Researcher: The target is an LSM domain-containing protein from Paenibacillus: MEKQEIFMKGYINKVIKITFLDNLYVTGMYVDYYYSNNVIVLVPEDGHDDARLLIPLSAIKTIARWLH

The starting nanobody, numbered sequentially like the target, is: EVQLVESGGGLVQPGGSLRLSCAASGFDIRDHSMYWVRQAPGKGLEWVATIYRFLGLTYYVDSVKGRFTISRDNAKKSLYLQMNSLRAEDTAVYYCARRGARFSSPSDLEGLFAYRGQGTLVTVSS

Structure prediction before any mutation:
């Protein structure tokens, strides 16, 4: 069986900054990862509690901790 | 309409304490991370403290860690900054702030804190 691992597991439940290929960015809490389509699930810093951003890895330039 | 109104500034001696308040209206402060930023005379904006909307997580600029405490009271729609052990270098206009855009340019610091009030002046002087 192939081992399935959460992408960047150490960042789960941390507030992160995702920079997109055009150098714009979003911040929020990394809450889940969908292996089937390589998607990060982010709860953004602003918005309603049930808001989610589904961000494919292919759109991402960099990921870092958001320490602001 | 989003409004943020800061209060509680004043003149204080070094080593003293102040508590800043921020009244928020036009949005639910539970839905947003909230920030304190400051601007010293002749200088740009400096981020001071964050209270994330995620279950009470807080973060501070290194120069105020252990001295300042950010908090909020969702029922009173208010954000607070308790400032202890004040120093001359803490002299500034203090703003409470909410982030401007969900997708922000890294070079747009004014856009990052576009929603802020008029500020409240803190002067730390002998």
């Amino acid at each position: 069986m192939e081992k399935q691992e959460i992408f960047m597991k150490g960042y789960i439940n941390k507030v992160i900054k995702i920079t997109f290929l055009d150098n714009l960015y979003v911040t929020g809490m990394y809450v889940d990862y969908y292996y089937s389509n390589n998607v990060i699930v982010l709860v953004p810093e602003d918005g309603h509690d049930d808001a989610r951003l589904l961000i494919p890895l292919s759109a991402i330039k960099t990921i870092a901790r958001w320490l602001h | 309409e989003v409004q943020l109104v800061e209060s509680g500034g004043g003149l204080v001696q070094p080593g003293g304490s102040l508590r800043l308040s921020c009244a928020a209206s036009g949005f639910d402060i539970r839905d947003h991370s909230m920030y304190w930023v400051r601007q010293a005379p002749g200088k740009g904006l400096e981020w001071v403290a964050t209270i994330y909307r995620f279950l009470g997580l807080t973060y501070y600029v290194d120069s105020v860690k252990g001295r300042f405490t950010i908090s909020r009271d969702n029922a009173k729609k208010s954000l607070y900054l308790q400032m202890n052990s004040l120093r001359a270098e803490d002299t500034a206009v203090y703003y409470c702030a909410r982030r401007g855009a969900r997708f922000s340019s890294p070079s747009d610091l004014e856009g990052l804190f576009a929603y802020r009030g008029q500020g409240t002046l803190v002067t730390v002087s002998s």

Modeller: All structures and outcomes here are computed predictions, not experimental measurements.

Researcher: The first mutant has F54I and S105I. Binder F54, in CDR2, lies against target V15, G28, M29 and V43 through E45, while S105, in CDR3, grazes target L24 and Y25. Might it bind more poorly than the start?

Modeller: Yes, poorer binding is expected, and no reliable pose emerges. Isoleucine may cover that broad patch less well than a ring, though S105I could contribute.

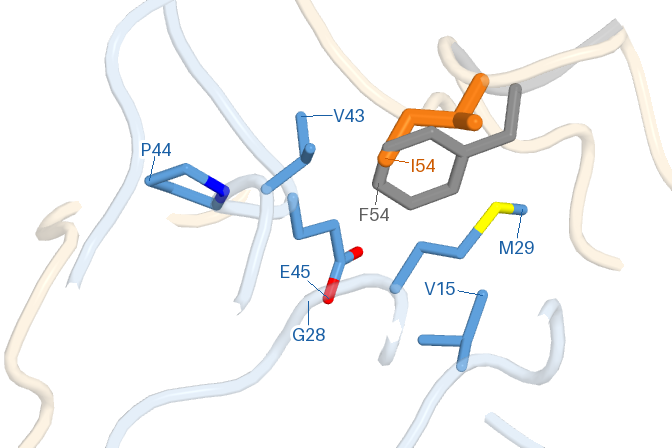
F54I beside target V15, M29 and V43, with the old side chain gray, the new one orange and target residues blue. These views use one predicted model apiece and draw its polar contacts as dashes; the text follows the consensus of the predictions, so the two can differ.

Researcher: Next come Y35F, R102D and F103L. Binder Y35 hydrogen-bonds to target E45, R102 forms a salt bridge with target D46, and F103 touches target F20 and V26. Is binding tighter or looser?

Modeller: Looser, by prediction, with the placement uncertain. Removing the hydroxyl, facing target D46 with another acid and shrinking the hydrophobic contact could each hurt.

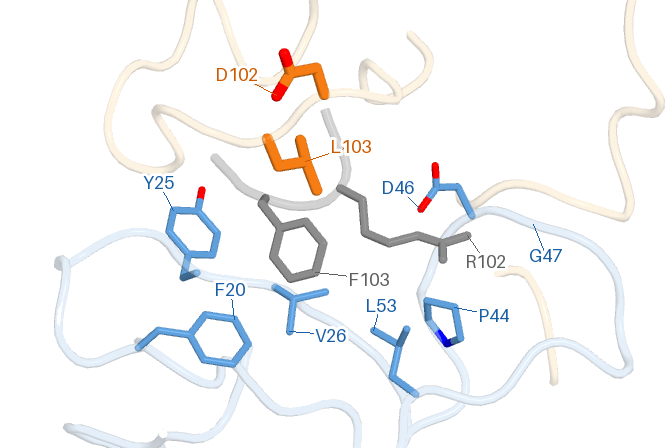
R102D and F103L, overlaid on the earlier pose, near target F20, V26 and D46.

Researcher: What do H32Y and S105R do to binding? Binder H32, in CDR1, rests on target D46, and S105 skims target L24 and Y25.

Modeller: They strengthen predicted binding, making this mutant the incumbent, the design that later edits build on. Y32 keeps the contact with target D46, R105 settles against target L24, and binder R53 and F103 gain contacts. Larger side chains may fill the interface better, but neither edit can be credited alone.

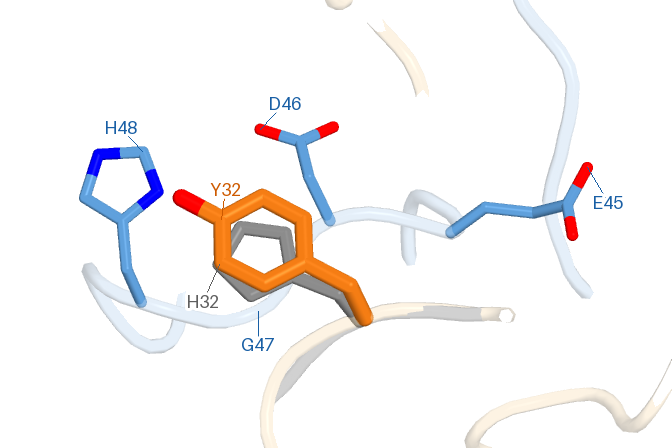
H32Y beside target E45, D46, G47 and H48.

Researcher: Take D31Y, F54L and S107E. Binder D31 touches target G47 and H48, bonding backbone to backbone with the glycine. F54 covers the target's V15 patch, and S107 has no stable contact. Is the effect on affinity positive, negative or null?

Modeller: Strongly negative in the prediction, which offers no dependable pose. Another aliphatic replacement for F54 suggests its ring matters, though the accompanying edits cloud that inference.

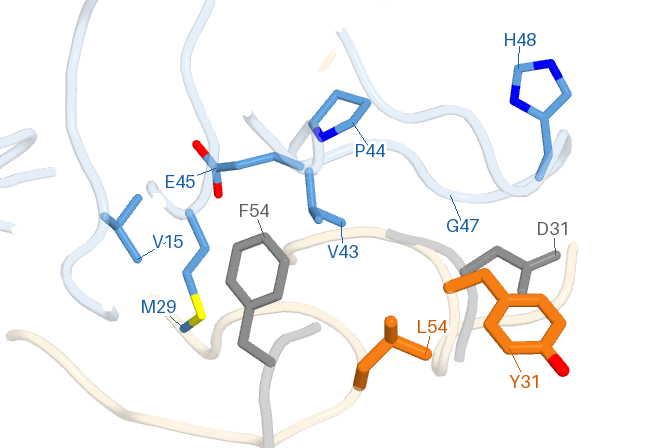
F54L and D31Y, overlaid on the earlier pose, with target V15, M29, G47 and H48.

Researcher: Do R53M, R105V and P106S weaken or strengthen binding? Binder R53 hydrogen-bonds to the target backbone at P44 and E45, while R105 and P106 touch target L24 and Y25 respectively.

Modeller: They greatly weaken modelled binding, and the binder cannot be placed reliably. Methionine cannot reproduce arginine's hydrogen bonds, which is one plausible cause.

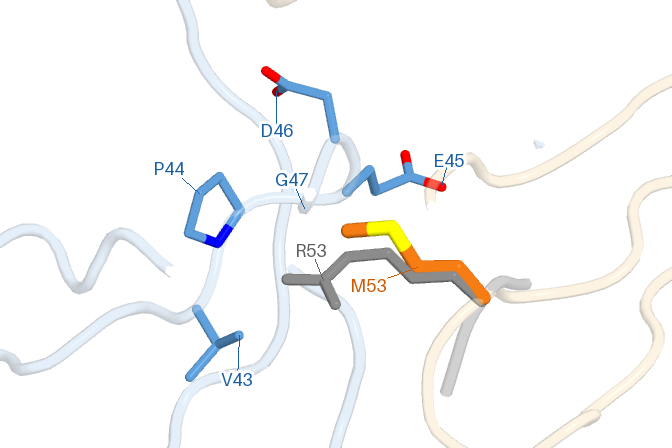
R53M, overlaid on the earlier pose, near target P44 through G47.

Researcher: Consider D28T, Y52F and L57I. Binder Y52 touches target V15 and E45 and hydrogen-bonds to the target backbone at W66 and H68. D28 has no lasting contact, and L57 brushes target V15 and M29. Does this mutant match, exceed or fall short of the incumbent's binding?

Modeller: It is predicted to exceed it, so all three edits are kept. F52 gives up the hydrogen bonds but adds packing against target W66. A plain ring may suit these greasy neighbours, although its contribution is not isolated.

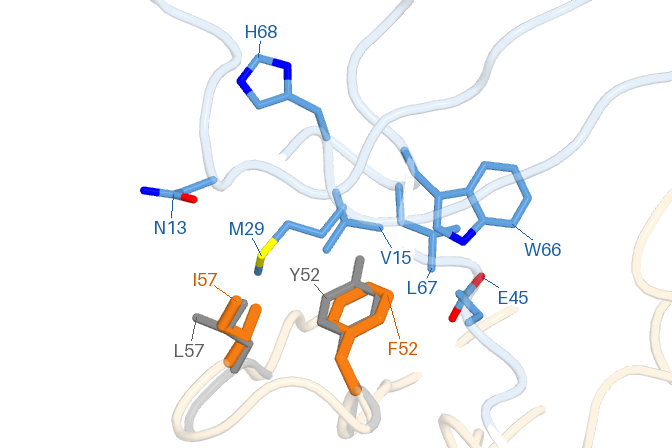
Y52F and L57I among target V15, M29, E45 and W66.

Researcher: Now S33N, F52T and R105K. Binder S33 hydrogen-bonds to target E45, F52 meets target V15, E45 and W66, and R105 now only grazes target N23 through Y25. Might binding be poorer?

Modeller: Yes, far poorer binding is expected, without a trustworthy pose. Threonine probably leaves the ring's space unfilled, and asparagine may fit badly against target E45.

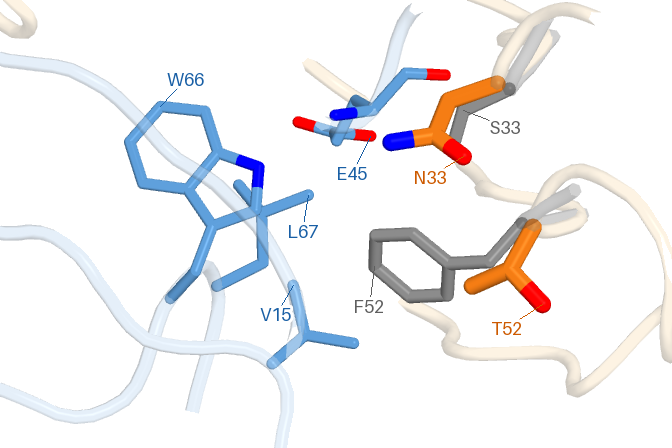
F52T and S33N, overlaid on the earlier pose, with target V15, E45 and W66.

Researcher: With D31Y, L55R and P106S, is binding tighter or looser? Binder D31 sits against target G47 and H48, L55 has no regular partner, and P106 leans on target Y25.

Modeller: Tighter in the model, and this becomes the incumbent. Y31 preserves the old contacts, S106 makes a backbone hydrogen bond with target Y25, and binder R30 gains a salt bridge to target D49 as binder R102 loses one. The new bonds may help. D31Y and P106S are tolerated here, shifting suspicion to their companions in the earlier mutants.

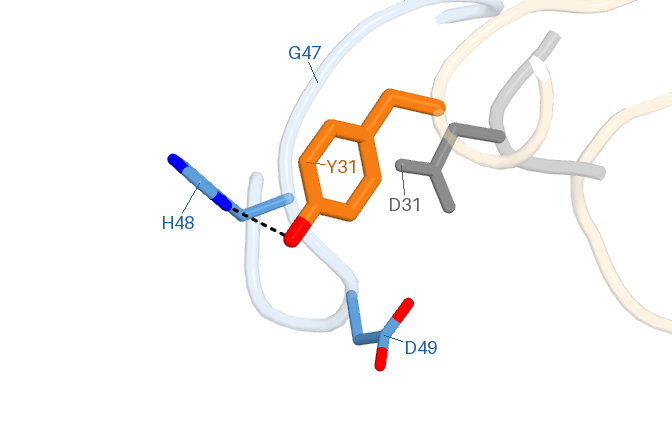
D31Y beside target G47, H48 and D49.

Researcher: What do T50Y and L112W do? Binder T50 touches target H68 and hydrogen-bonds to its backbone, while L112 contacts target W66.

Modeller: Predicted binding holds about steady, so the incumbent stays. Y50 reaches target V15, W66 and L67 and hydrogen-bonds to target E45, and W112 adds target L67. Lost contacts with target H68, and the loss of a bond from binder S33 to target E45, may cancel those gains.

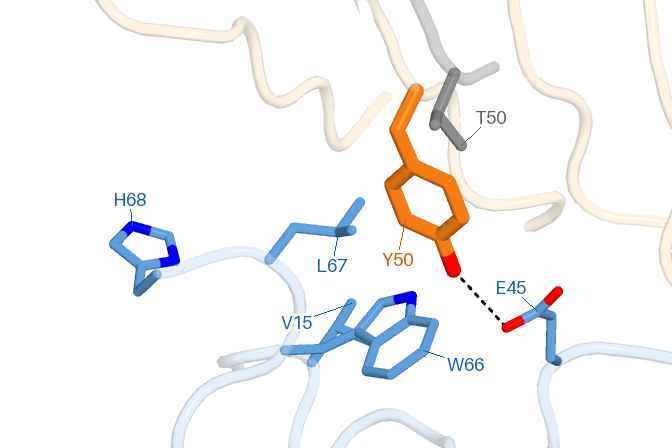
T50Y among target V15, E45, W66, L67 and H68.

Researcher: Is the effect of S33N with L109S positive, negative or null? Binder S33 holds target E45 through backbone and side-chain hydrogen bonds, and L109 touches target H68.

Modeller: The computed effect is strongly negative. Of those bonds, N33 keeps only the one between backbones, while binder S109, W47 and T50 all lose target H68. Both mutants carrying S33N fare badly, suggesting that serine fits better, though neither tests it alone.

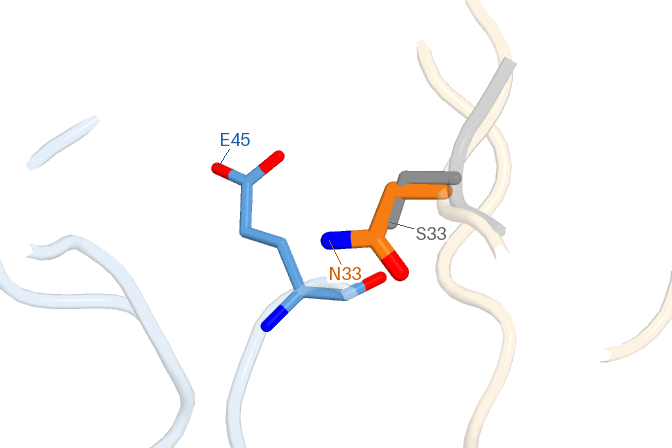
S33N beside target E45.

Researcher: Do Y31V and S104H weaken or strengthen binding? Binder Y31 covers target G47 and H48, and S104 touches target Y25, each with a hydrogen bond between backbones.

Modeller: They sharply weaken predicted binding. H104 retains its contacts, but V31 loses target H48 and the bond to target G47. That points toward valine, whose branching near the backbone may disturb CDR1.

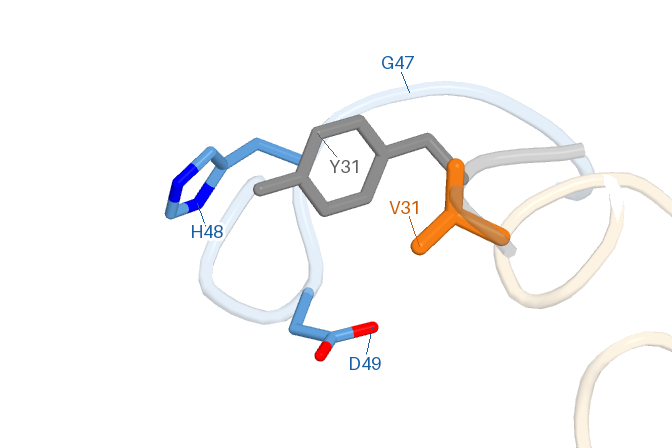
Y31V beside target G47, H48 and D49.

Researcher: I29F and F113L change binder residues with no consistent target contact. Does this mutant match, exceed or fall short of the incumbent?

Modeller: It exceeds it in predicted binding and replaces it. Neither new side chain engages the target. Binder R53 and Y59 gain hydrogen bonds to the target backbone while binder S33 loses one. The loops may settle differently, but the contacts give no clear explanation.

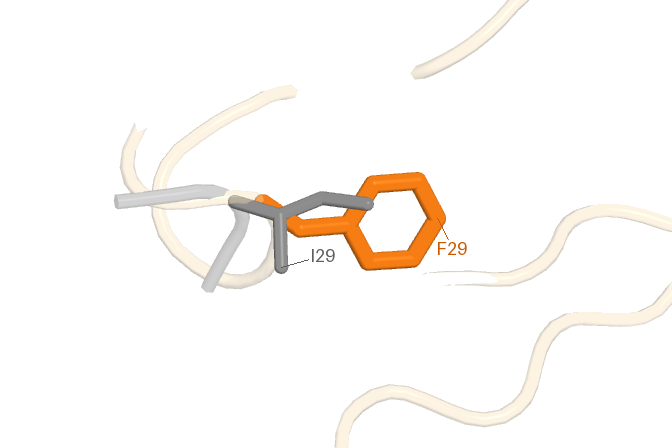
I29F, with no target residue near enough to draw.

Researcher: Might F52Y, R102S and F103G make binding poorer? Binder F52 contacts target V15, E45 and W66, R102 pairs with target D46, and F103 covers target F20, L24, V26 and L53.

Modeller: Yes, much poorer binding is expected. Y52 bonds to the backbone of target W66, S102 scarcely reaches target D46, and G103 has only a backbone bond to target Y25. Since earlier incumbents accommodate Y52, the lost salt bridge and hydrophobic packing in CDR3 are likelier causes.

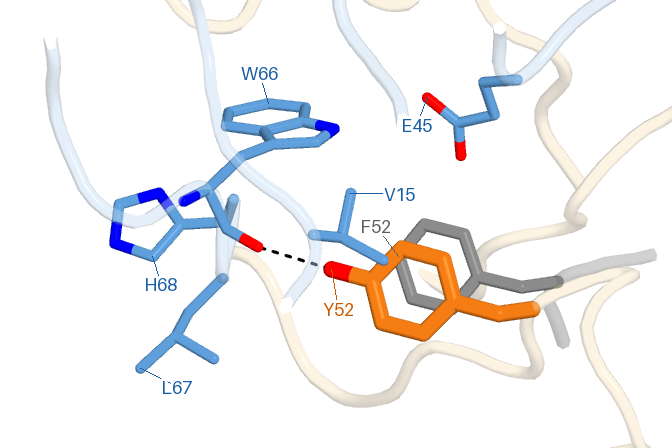
F52Y among target V15, E45 and W66.

Researcher: Is binding tighter or looser with F54Y and A101Y? Binder F54 spans target V15, G28, M29, V43 and E45, while A101 makes no persistent contact.

Modeller: Far looser, as modelled. Y54 retains only target M29 and V43, Y101 finds no partner, and binder W47 and T50 lose target H68. The largely nonpolar patch may reject a hydroxyl, or Y101's bulk may distort CDR3.

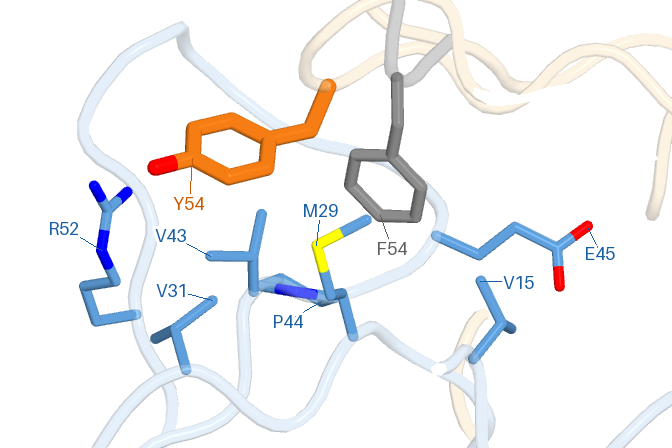
F54Y near target V15, M29, V43 and E45.

Researcher: What do Y32E, Y35N and L109F do? Binder Y32 rests on target D46, Y35 bonds to target E45 and touches target H68, and L109 currently has no firm contact.

Modeller: They weaken computed binding greatly, leaving the pose unresolved. Glutamate may repel target D46, and asparagine is probably too short to reach target E45.

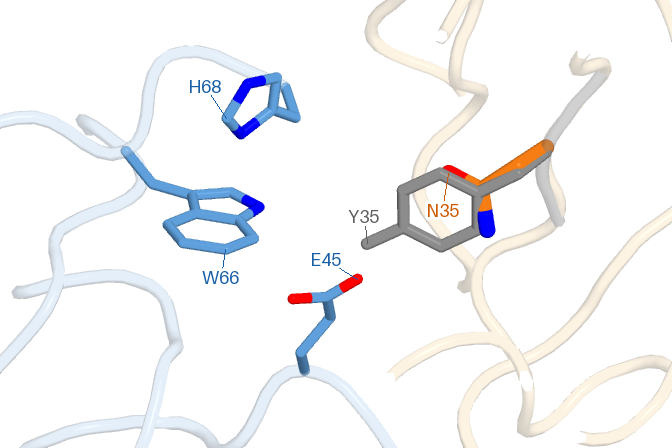
Y35N, overlaid on the earlier pose, with target E45, W66 and H68.

Researcher: Is the effect of R53S and R99Q positive, negative or null? Binder R53 bonds to the target backbone at P44, E45 and G47. R99 hydrogen-bonds to target T27 and forms a salt bridge with target E45.

Modeller: Strongly negative by prediction, with no convincing placement. Both edits remove positive charge beside an acidic loop, probably taking hydrogen bonds with it.

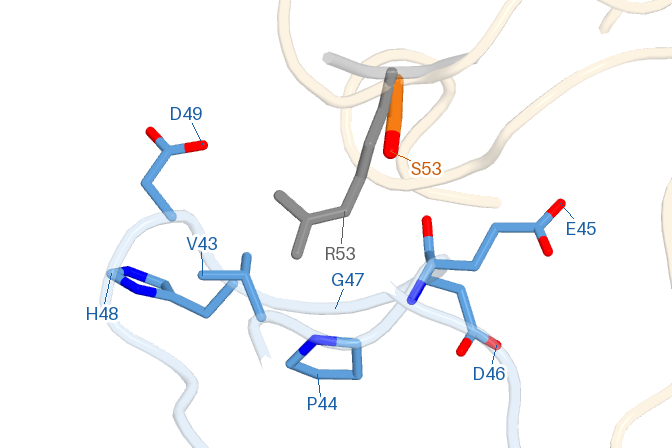
R53S, overlaid on the earlier pose, along target V43 through D49.

Researcher: Which design is best overall?

Modeller: The incumbent carrying D28T, I29F, D31Y, H32Y, Y52F, L55R, L57I, S105R, P106S and F113L. Its interface is confidently modelled, and its predicted binding is far better than the start's: EVQLVESGGGLVQPGGSLRLSCAASGFTFRYYSMYWVRQAPGKGLEWVATIFRFRGITYYVDSVKGRFTISRDNAKKSLYLQMNSLRAEDTAVYYCARRGARFSRSSDLEGLLAYRGQGTLVTVSS

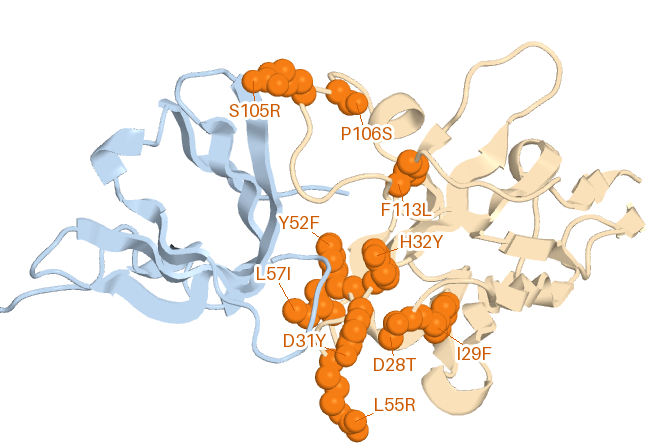
The final complex, with the target pale blue, the binder pale orange and side chains changed from the start as orange spheres.

Researcher: What does this target want from a binder?

Modeller: Around the target's acidic loop, E45 through D49, the predictions favor positive charge and hydrogen-bond donors: binder R30, R53, R99 and R102, with the hydroxyls of S33 and Y35. They also favor rings, with binder Y31 and Y32 along that loop, F52 against target V15 and W66, F54 over target V15, M29 and V43, and F103 on target F20, L24, V26 and L53. At the edges, the best model keeps backbone bonds to target Y25 and packing on target H68.

They disfavor acids facing target D46, shrinking those rings or the central arginines, and replacing binder S33 or F54, while extra bulk alone brings no assured gain. Because every mutant combines edits, these preferences for single positions remain inferences.